The target is the protein component of ribonuclease P, the enzyme that trims the 5′ ends of precursor tRNAs, here from a bacterium of the candidate phyla.

Target sequence: MLPKKNRLTKKGDFERVSSKGNYFSFQNISLKTTSNNSSFPRIGFSIGKKISVKAINRNQIKRVLRESFQEHLPKIAEGVDIVVYFKKDNQSEKLIDSKKTAARVEKLLKKANLIQ

The binder is a 125-residue nanobody, numbered sequentially along its chain rather than by an antibody scheme.

Starting design: QVQLQESGGGTVQPGGSLKLSCSAAPEFTISTYVMGWFRQAPGQEREFVAGILRSGRLTYYADSVKGRFTISRDNAMNAVYLQMNSVKAEDTAVYYCAAKKTPIVRFDVEDFDYWGQGTQVTVSS

Predicted complex (target, then binder):
């Protein structure tokens, strides 16, 4: 679980990041990011019904993504808001692979200049 | 006009130590900026030395200075420092303090909006 101070939860903050943020992607994971006025990175997850109509499946995807980002949290840049998106692999359908996801998250964070 | 001012430069023997300071004008609040040290030797391009995020929690170094130099900041004193240890002849340069608003982990010269005048460091026997 992300600490409360590192959670992006307000609809207005998601909309601001969506409209102003810079976009980065790596394989089936992408993010938008823009500056915030706090000392902490804040991370939100936007997993839509077109990934799965079942809330259980969307929550499992959110859980795996959240755990992957949490591993990097001590090294993530300060003062950024991040919204994370997910899409299905072409061949992969139901099972989210935690190890693949973690590797992809690391590559994505580096590509976005959010970690070393 | 001049918002950042470096001090502490001078001549130092190889293997010695020197501490550089960067003071900001009272109206320039460094706690809202990512700060960096850069250097430029004669005939060379200005290159990154060290960077530090707004809170001081995360620091970054060029490979050429890792383990020898330490960047720090004192937001209450509105200052940034560069402790230079085990200096080498290759460290001879003008050292610049710089500030940027964007919080990302990238330290290109083009990312920094505010620069000091520079202070000369000369490593010689």
């Amino acid at each position: 679980m992300l600490p409360k101070k590192n959670r992006l939860t307000k609809k207005g903050d998601f909309e601001r990041v969506s409209s102003k943020g810079n976009y980065f992607s790596f394989q089936n994971i992408s993010l938008k990011t823009t500056s915030n006025n706090s000392s902490f990175p804040r991370i939100g997850f936007s997993i839509g019904k077109k990934i799965s109509v079942k809330a259980i499946n969307r929550n499992q995807i959110k859980r795996v993504l959240r755990e992957s980002f949490q591993e990097h949290l001590p090294k993530i840049a300060e003062g950024v808001d991040i919204v994370v998106y997910f899409k299905k692999d072409n061949q992969s359908e139901k099972l989210i692979d935690s190890k693949k996801t973690a590797a992809r998250v690391e590559k994505l964070l580096k590509k976005a200049n959010l970690i070393q | 006009q001049v918002q950042l001012q470096e001090s502490g430069g001078g001549t130092v023997q190889p293997g010695g130590s020197l501490k550089l300071s960067c003071s900001a004008a009272p109206e320039f609040t460094i706690s809202t900026y990512v700060m960096g040290w850069f250097r430029q030797a004669p005939g060379q391009e200005r290159e990154f030395v060290a960077g530090i995020l707004r809170s001081g929690r995360l620091t970054y170094y060029a490979d050429s200075v890792k383990g020898r130099f330490t960047i720090s900041r004192d937001n209450a004193m509105n200052a940034v420092y560069l402790q230079m240890n085990s200096v080498k002849a290759e460290d001879t340069a003008v050292y610049y303090c710089a500030a940027k608003k964007t919080p990302i982990v990238r330290f290109d010269v083009e990312d920094f909006d505010y620069w000091g005048q520079g202070t000369q460091v000369t490593v010689s026997s």

The site joins two parts of the target. One is the end of a helix and the following loop, from Pro74 to Glu78, which the nanobody meets mainly through CDR2. The other is the C-terminal tail, from Asn113 to Gln116, met mainly by CDR3, which also rests on the strand residues Ser35 and Val80.

All structures and binding outcomes here are computed, not measured. Each variant is made from the best design so far and compared with it.

## Aspartate at 57

What does reversing a charge do? R57D replaces a CDR2 arginine that forms a salt bridge with the target's Glu78 and hydrogen bonds to the backbone of Pro74 and Ile76.

Result: The variant ranks far worse and has no reliable pose. Aspartate cannot donate those bonds, and Glu78 probably repels it.

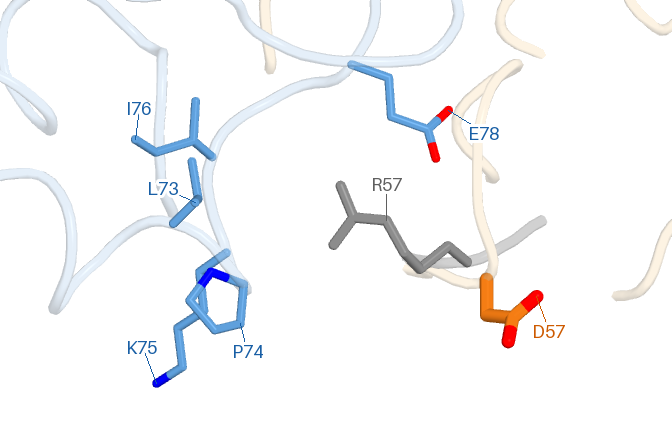
R57D laid onto the earlier design's pose near Pro74, Ile76 and Glu78, with the old side chain gray, the new one orange and target residues blue. In every panel, a dashed line is a polar contact in that particular model; the discussion ignores those that don't recur across predictions.

## Aspartate at 55

How does an acid fare nearby? S55D replaces a CDR2 serine that hydrogen bonds to the target's Glu78 through both backbone and side chain.

Result: It is predicted to bind far worse, and the model cannot place it with confidence. Again, neighboring negative charges are a likely cause.

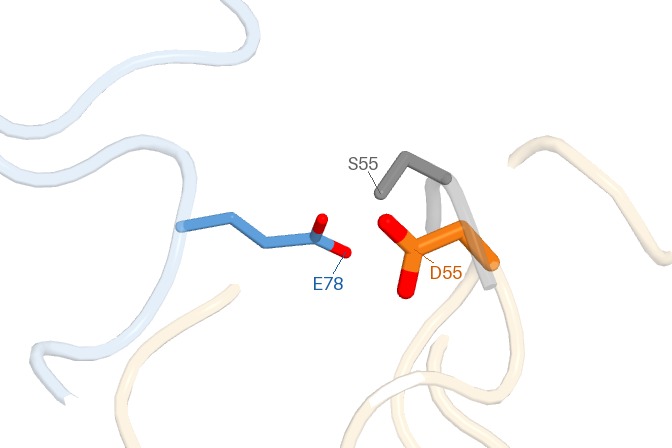
S55D beside the target's Glu78.

## Leucine at 54

Can a hydrophobic residue stand in for a charged one? R54L removes a CDR2 arginine that hydrogen bonds to the backbone of the target's Ser38.

Result: The variant ranks better, and the change is carried forward. The backbone of Leu54 now hydrogen bonds to the target's Glu78, while the binder's Leu53 eases away from that residue. Since the new bond comes from the backbone, leucine may help by settling the loop differently.

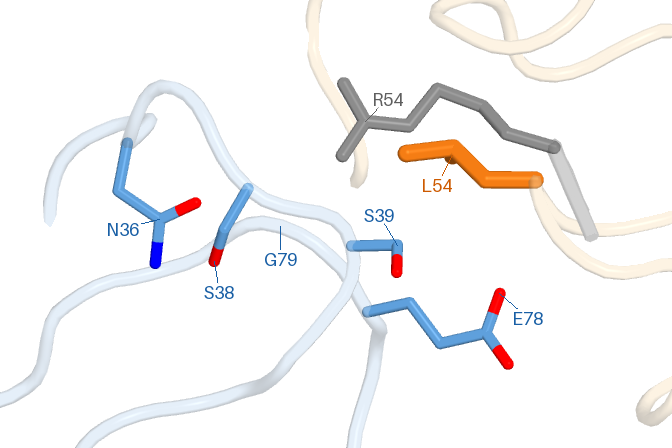
R54L near the target's Ser38 and Glu78.

## Glycine at 54

Does this position need a side chain? L54G removes it from a residue that bonds to the target's Glu78 through its backbone.

Result: The calculation strongly disfavors the variant and finds no convincing pose. Glycine could make the same bond, but may leave the loop too flexible.

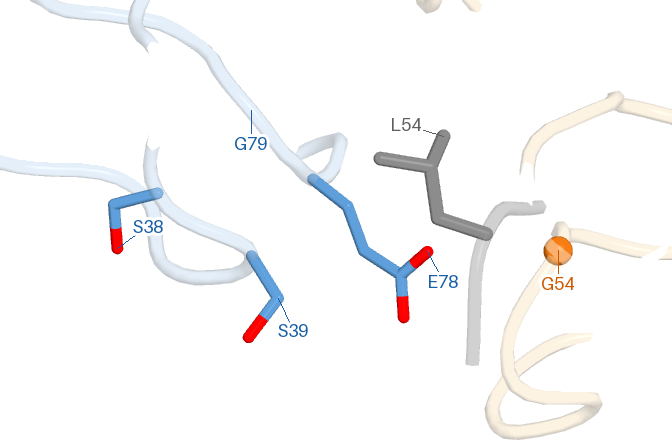
L54G near the target's Ser38 and Glu78.

## Tyrosine at 104

What happens with an aromatic ring in CDR3? I104Y replaces an isoleucine that rests against the target's Asn113.

Result: This is a better predicted binder, so the best design so far now carries R54L/I104Y. Tyr104 lies against the target's Thr33, Val80, Asn113 and Leu114, and hydrogen bonds to Thr33 and the backbone of Thr34. The binder's Val105 loses contact with the target's Ala77. The ring seems to bridge strands and tail, with its hydroxyl anchoring the far end.

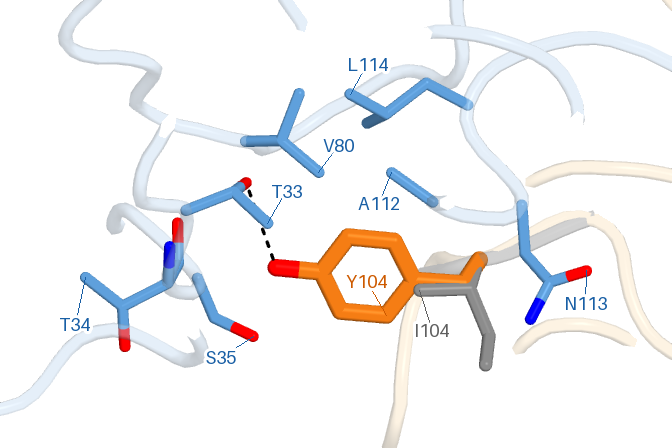
I104Y among the target's Thr33, Thr34, Val80, Asn113 and Leu114.

## Lysine at 105

How does a charge suit the next position? V105K replaces a valine that sits against the target's Ile115 and Gln116 and shares a backbone-to-backbone hydrogen bond with Asn113.

Result: By the model, it is much less likely to bind, and no dependable pose emerges. A long, charged chain probably fits poorly beside the nonpolar Ile115.

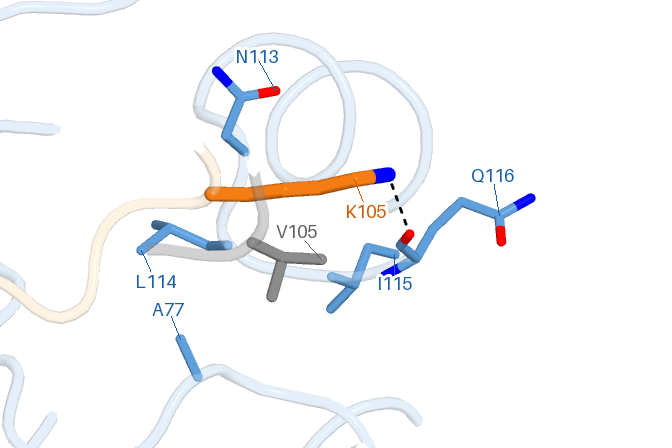
V105K beside the target's Asn113, Ile115 and Gln116.

## Isoleucine at 57

What about an uncharged residue here? R57I removes the arginine, which now bonds to the target's Pro74 backbone and pairs with Glu78.

Result: Predicted binding is far worse. Ile57 only grazes Glu78. Together with the aspartate variant, this suggests that arginine's reach, charge and hydrogen bonds matter, beyond simply avoiding repulsion.

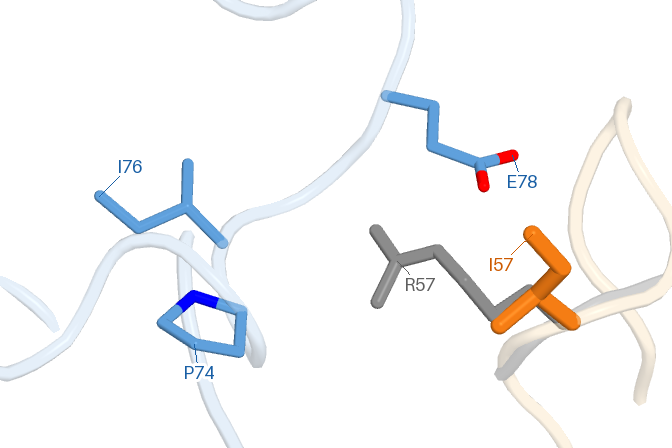
R57I near the target's Pro74, Ile76 and Glu78.

## Arginine at 53

What would another positive charge in CDR2 do? L53R replaces a leucine that just brushes the target's Ala77 and Glu78.

Result: The variant ranks far worse, with no trustworthy pose. So light a contact does not explain this, though leucine may help shape the binder's own loops.

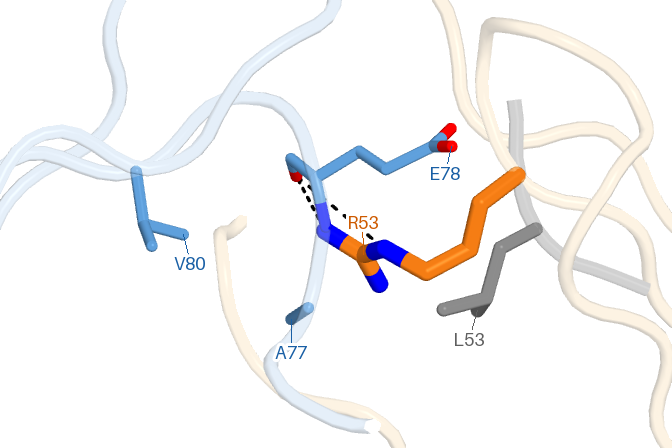
L53R near the target's Ala77, Glu78 and Val80.

## Glycine at 54, with Tyr104

How does L54G fare now that the binder has Tyr104? Leu54 still bonds to the target's Glu78 through its backbone.

Result: Once more it is a far poorer predicted binder without a reliable pose. The added CDR3 contacts apparently cannot make up for glycine here.

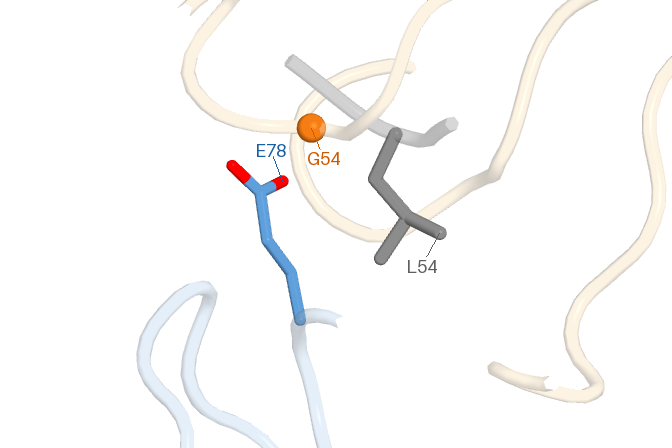
L54G beside the target's Glu78.

## Glycine at 55

How much does the serine hydroxyl contribute? S55G removes it from a residue whose side chain and backbone both bond to the target's Glu78.

Result: The calculation disfavors the change. Gly55 keeps only the backbone bond, while the binder's Leu53 and Leu58 settle against the target's Ala77 and Glu78, respectively. That packing seems not to repay the lost hydroxyl.

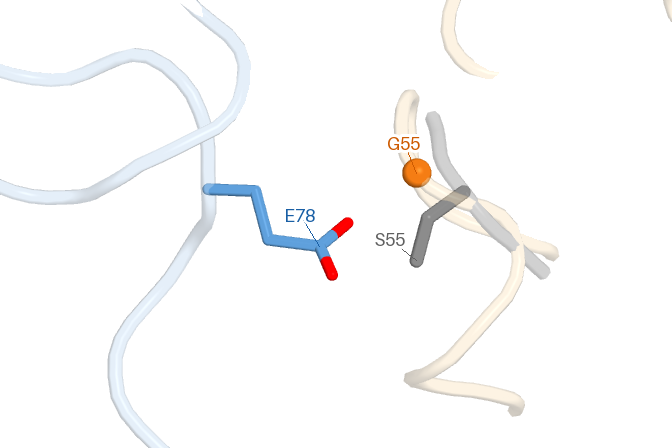
S55G beside the target's Glu78.

## Tyrosine at 53

Does a ring suit this position? L53Y enlarges the leucine that lightly touches the target's Ala77 and Glu78.

Result: It is predicted to bind much worse. Tyr53 presses against both residues, and the binder's Leu58 also reaches Glu78. However, Tyr104 loses its hydrogen bonds to the target's Thr33 and Thr34 and its contact with Val80, so the bulk may push CDR3 out of place.

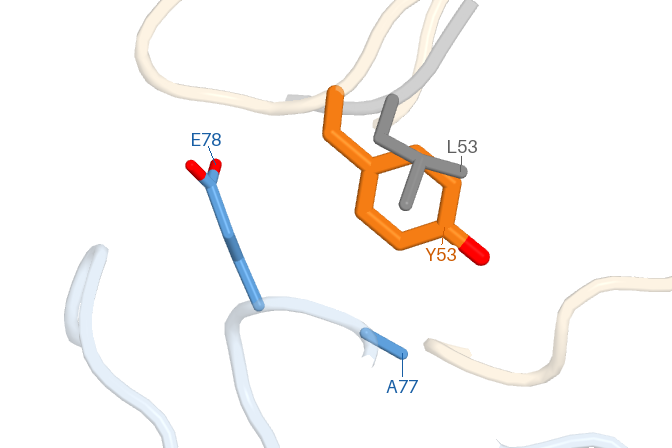
L53Y beside the target's Ala77 and Glu78.

## Leucine at 60

Can an aliphatic side chain replace a ring? Y60L changes a CDR2 tyrosine that lies against the target's Gln116.

Result: The variant ranks far worse, and its placement is uncertain. Leucine may lack the reach and flat face needed to support the target's tail.

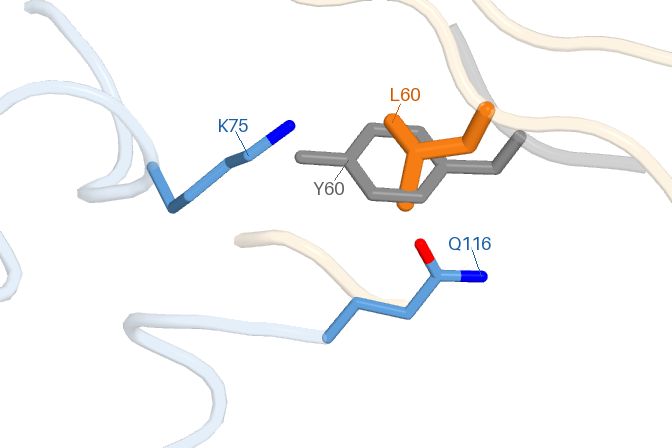
Y60L near the target's Lys75 and Gln116.

## Threonine at 104

Would a smaller hydroxyl-bearing residue serve? Y104T replaces the tyrosine that spans the target's Thr33, Thr34, Val80, Asn113 and Leu114.

Result: This is a poorer predicted binder. Thr104 touches only the target's Asn113, which the binder's Val105 now also leans on. Threonine is probably too short to reach the strands.

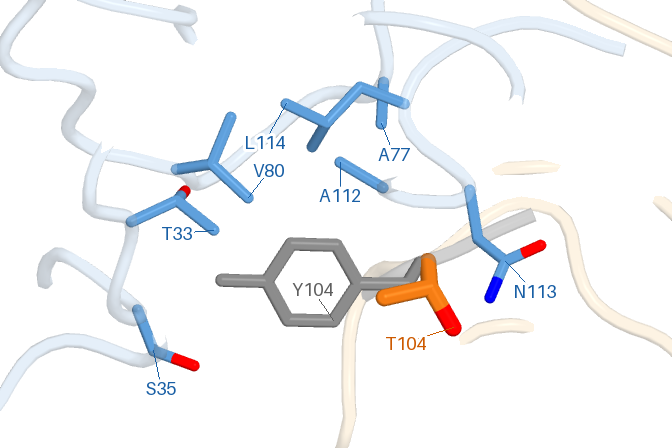
Y104T near the target's Thr33, Val80, Asn113 and Leu114.

## Isoleucine at 58

Does the position of a branch matter? L58I swaps a CDR2 leucine, which rests on the target's Lys75, for its isomer.

Result: The calculation strongly disfavors it. Ile58 touches the target's Pro74, Lys75 and Glu78, and the binder gains contacts elsewhere, including a hydrogen bond from Tyr60 to the Lys75 backbone. But Arg57 loses its bond to the target's Pro74, and Tyr104 its bonds to Thr33 and Thr34. Those losses plausibly outweigh the gains.

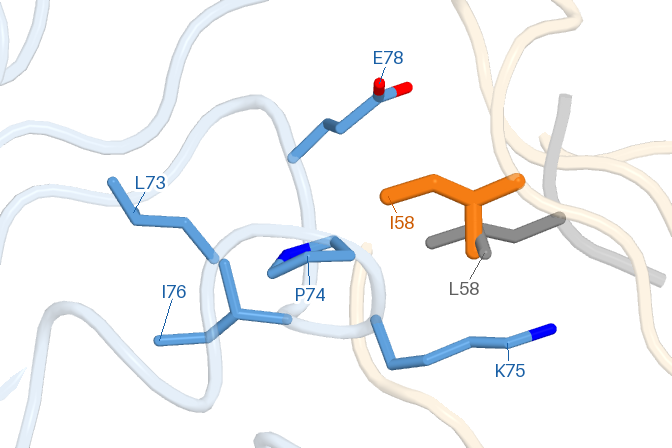
L58I beside the target's Pro74, Lys75 and Glu78.

## Asparagine at 55

How does a larger neutral donor compare? S55N replaces the serine that bonds to the target's Glu78 through backbone and hydroxyl.

Result: By the model, binding is far less likely. Asn55 keeps both kinds of bond and also packs against Glu78, while the binder's Tyr104 loses its bond to the target's Thr33. Extra bulk may shift the pose, but the contacts hardly explain so large a drop.

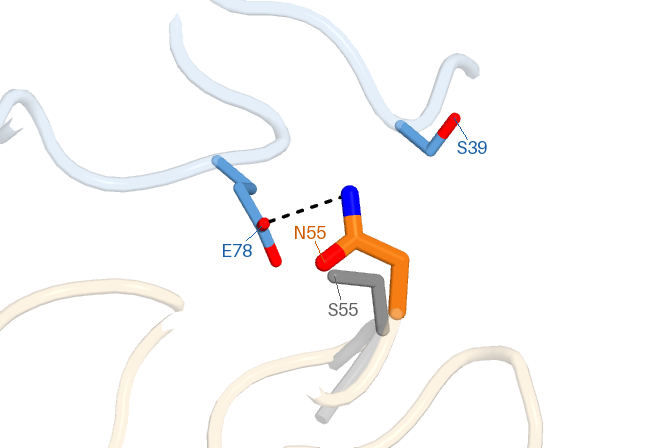
S55N near the target's Ser39 and Glu78.

## Leucine at 105

What does a larger hydrophobic residue do at the tail? V105L extends the valine that touches the target's Ile115 and Gln116 and bonds to the Asn113 backbone.

Result: The variant ranks worse. Leu105 keeps the backbone bond and contacts the target's Ala77, Asn113, Leu114 and Ile115, but no longer Gln116. The binder's Leu53 gains contact with Glu78, while Tyr104 comes away from Asn113. Compact valine may simply fit better.

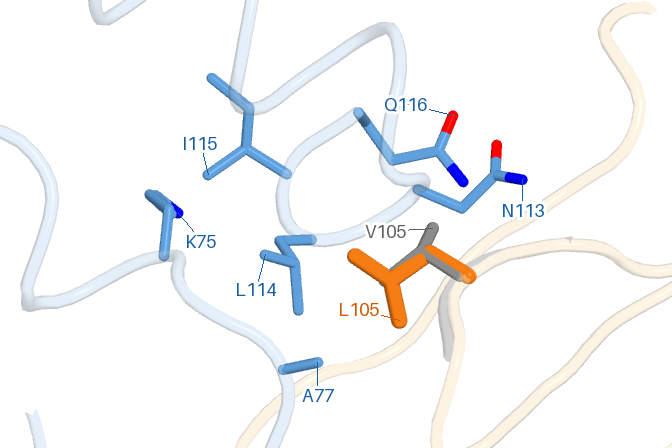
V105L among the target's Ala77, Asn113, Ile115 and Gln116.

## Arginine at 60

How does a long, charged side chain fare here? Y60R replaces the tyrosine lying against the target's Gln116.

Result: It is a much poorer predicted binder. Arg60 still touches Gln116, so the contacts leave this unexplained. Given the leucine result, the ring itself may matter.

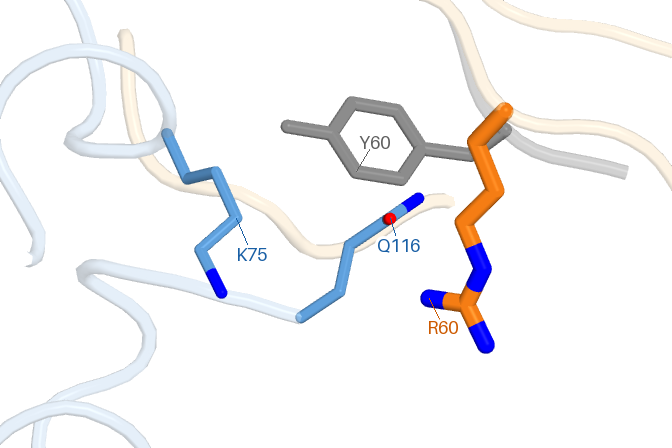
Y60R near the target's Lys75 and Gln116.

## Serine at 104

What does the smallest hydroxyl-bearing residue do? Y104S removes the tyrosine that touches the target's Val80, Asn113 and Leu114 and bonds to Thr33 and Thr34.

Result: Predicted binding is far worse. Ser104 touches only the target's Asn113, although the binder's Leu53 and Val105 gain packing on Ala77 and Asn113, respectively. As with threonine, a hydroxyl seems of little use without the ring to position it.

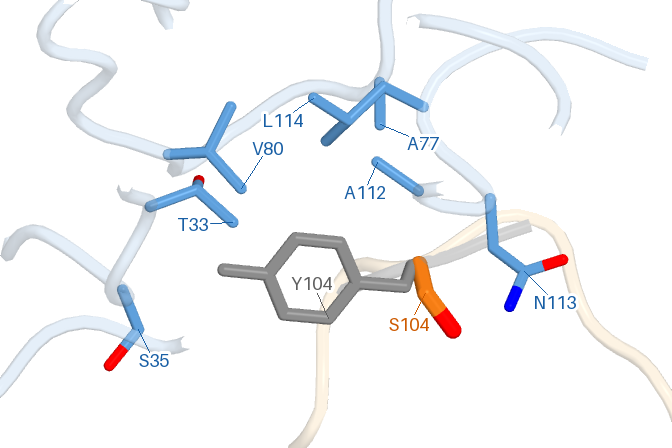
Y104S near the target's Thr33, Val80, Asn113 and Leu114.

## What this target wants

The best design overall is R54L/I104Y. It ranks far better than the start, and the model is moderately confident of its interface.

Final design: QVQLQESGGGTVQPGGSLKLSCSAAPEFTISTYVMGWFRQAPGQEREFVAGILLSGRLTYYADSVKGRFTISRDNAMNAVYLQMNSVKAEDTAVYYCAAKKTPYVRFDVEDFDYWGQGTQVTVSS

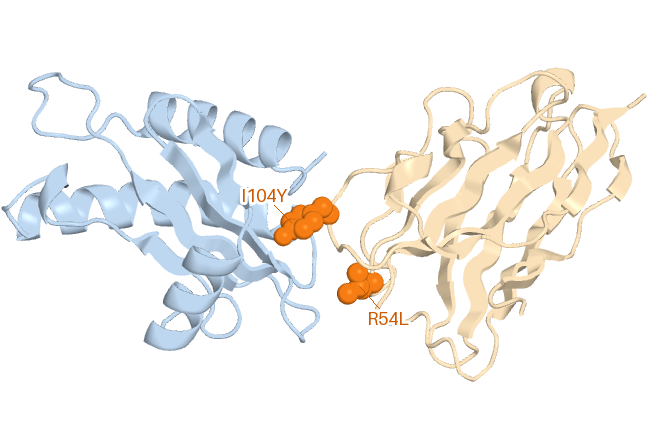
The whole final complex, with the target pale blue, the binder pale orange and the side chains that differ from the start as orange spheres.

Around the target's Glu78, the predictions favor a CDR2 rich in hydrogen bond donors: the backbone of Leu54, a small hydroxyl at 55, and arginine at 57, which also bonds to the target's Pro74. They prefer leucine at binder positions 53 and 58, and tyrosine at 60 against the target's Gln116.

In CDR3, they favor tyrosine at 104, long enough to join the target's tail to Thr33, Thr34 and Val80, and a compact valine at 105 beside Ile115. The binder's Pro103 and Arg106 also make contact but are untested.

The predictions disfavor acids facing Glu78, glycine at 54 or 55, small residues at 104, and larger side chains at 53, 55 or 105. Extra contact alone is no guide, since several variants that add packing also disturb Tyr104 and rank worse.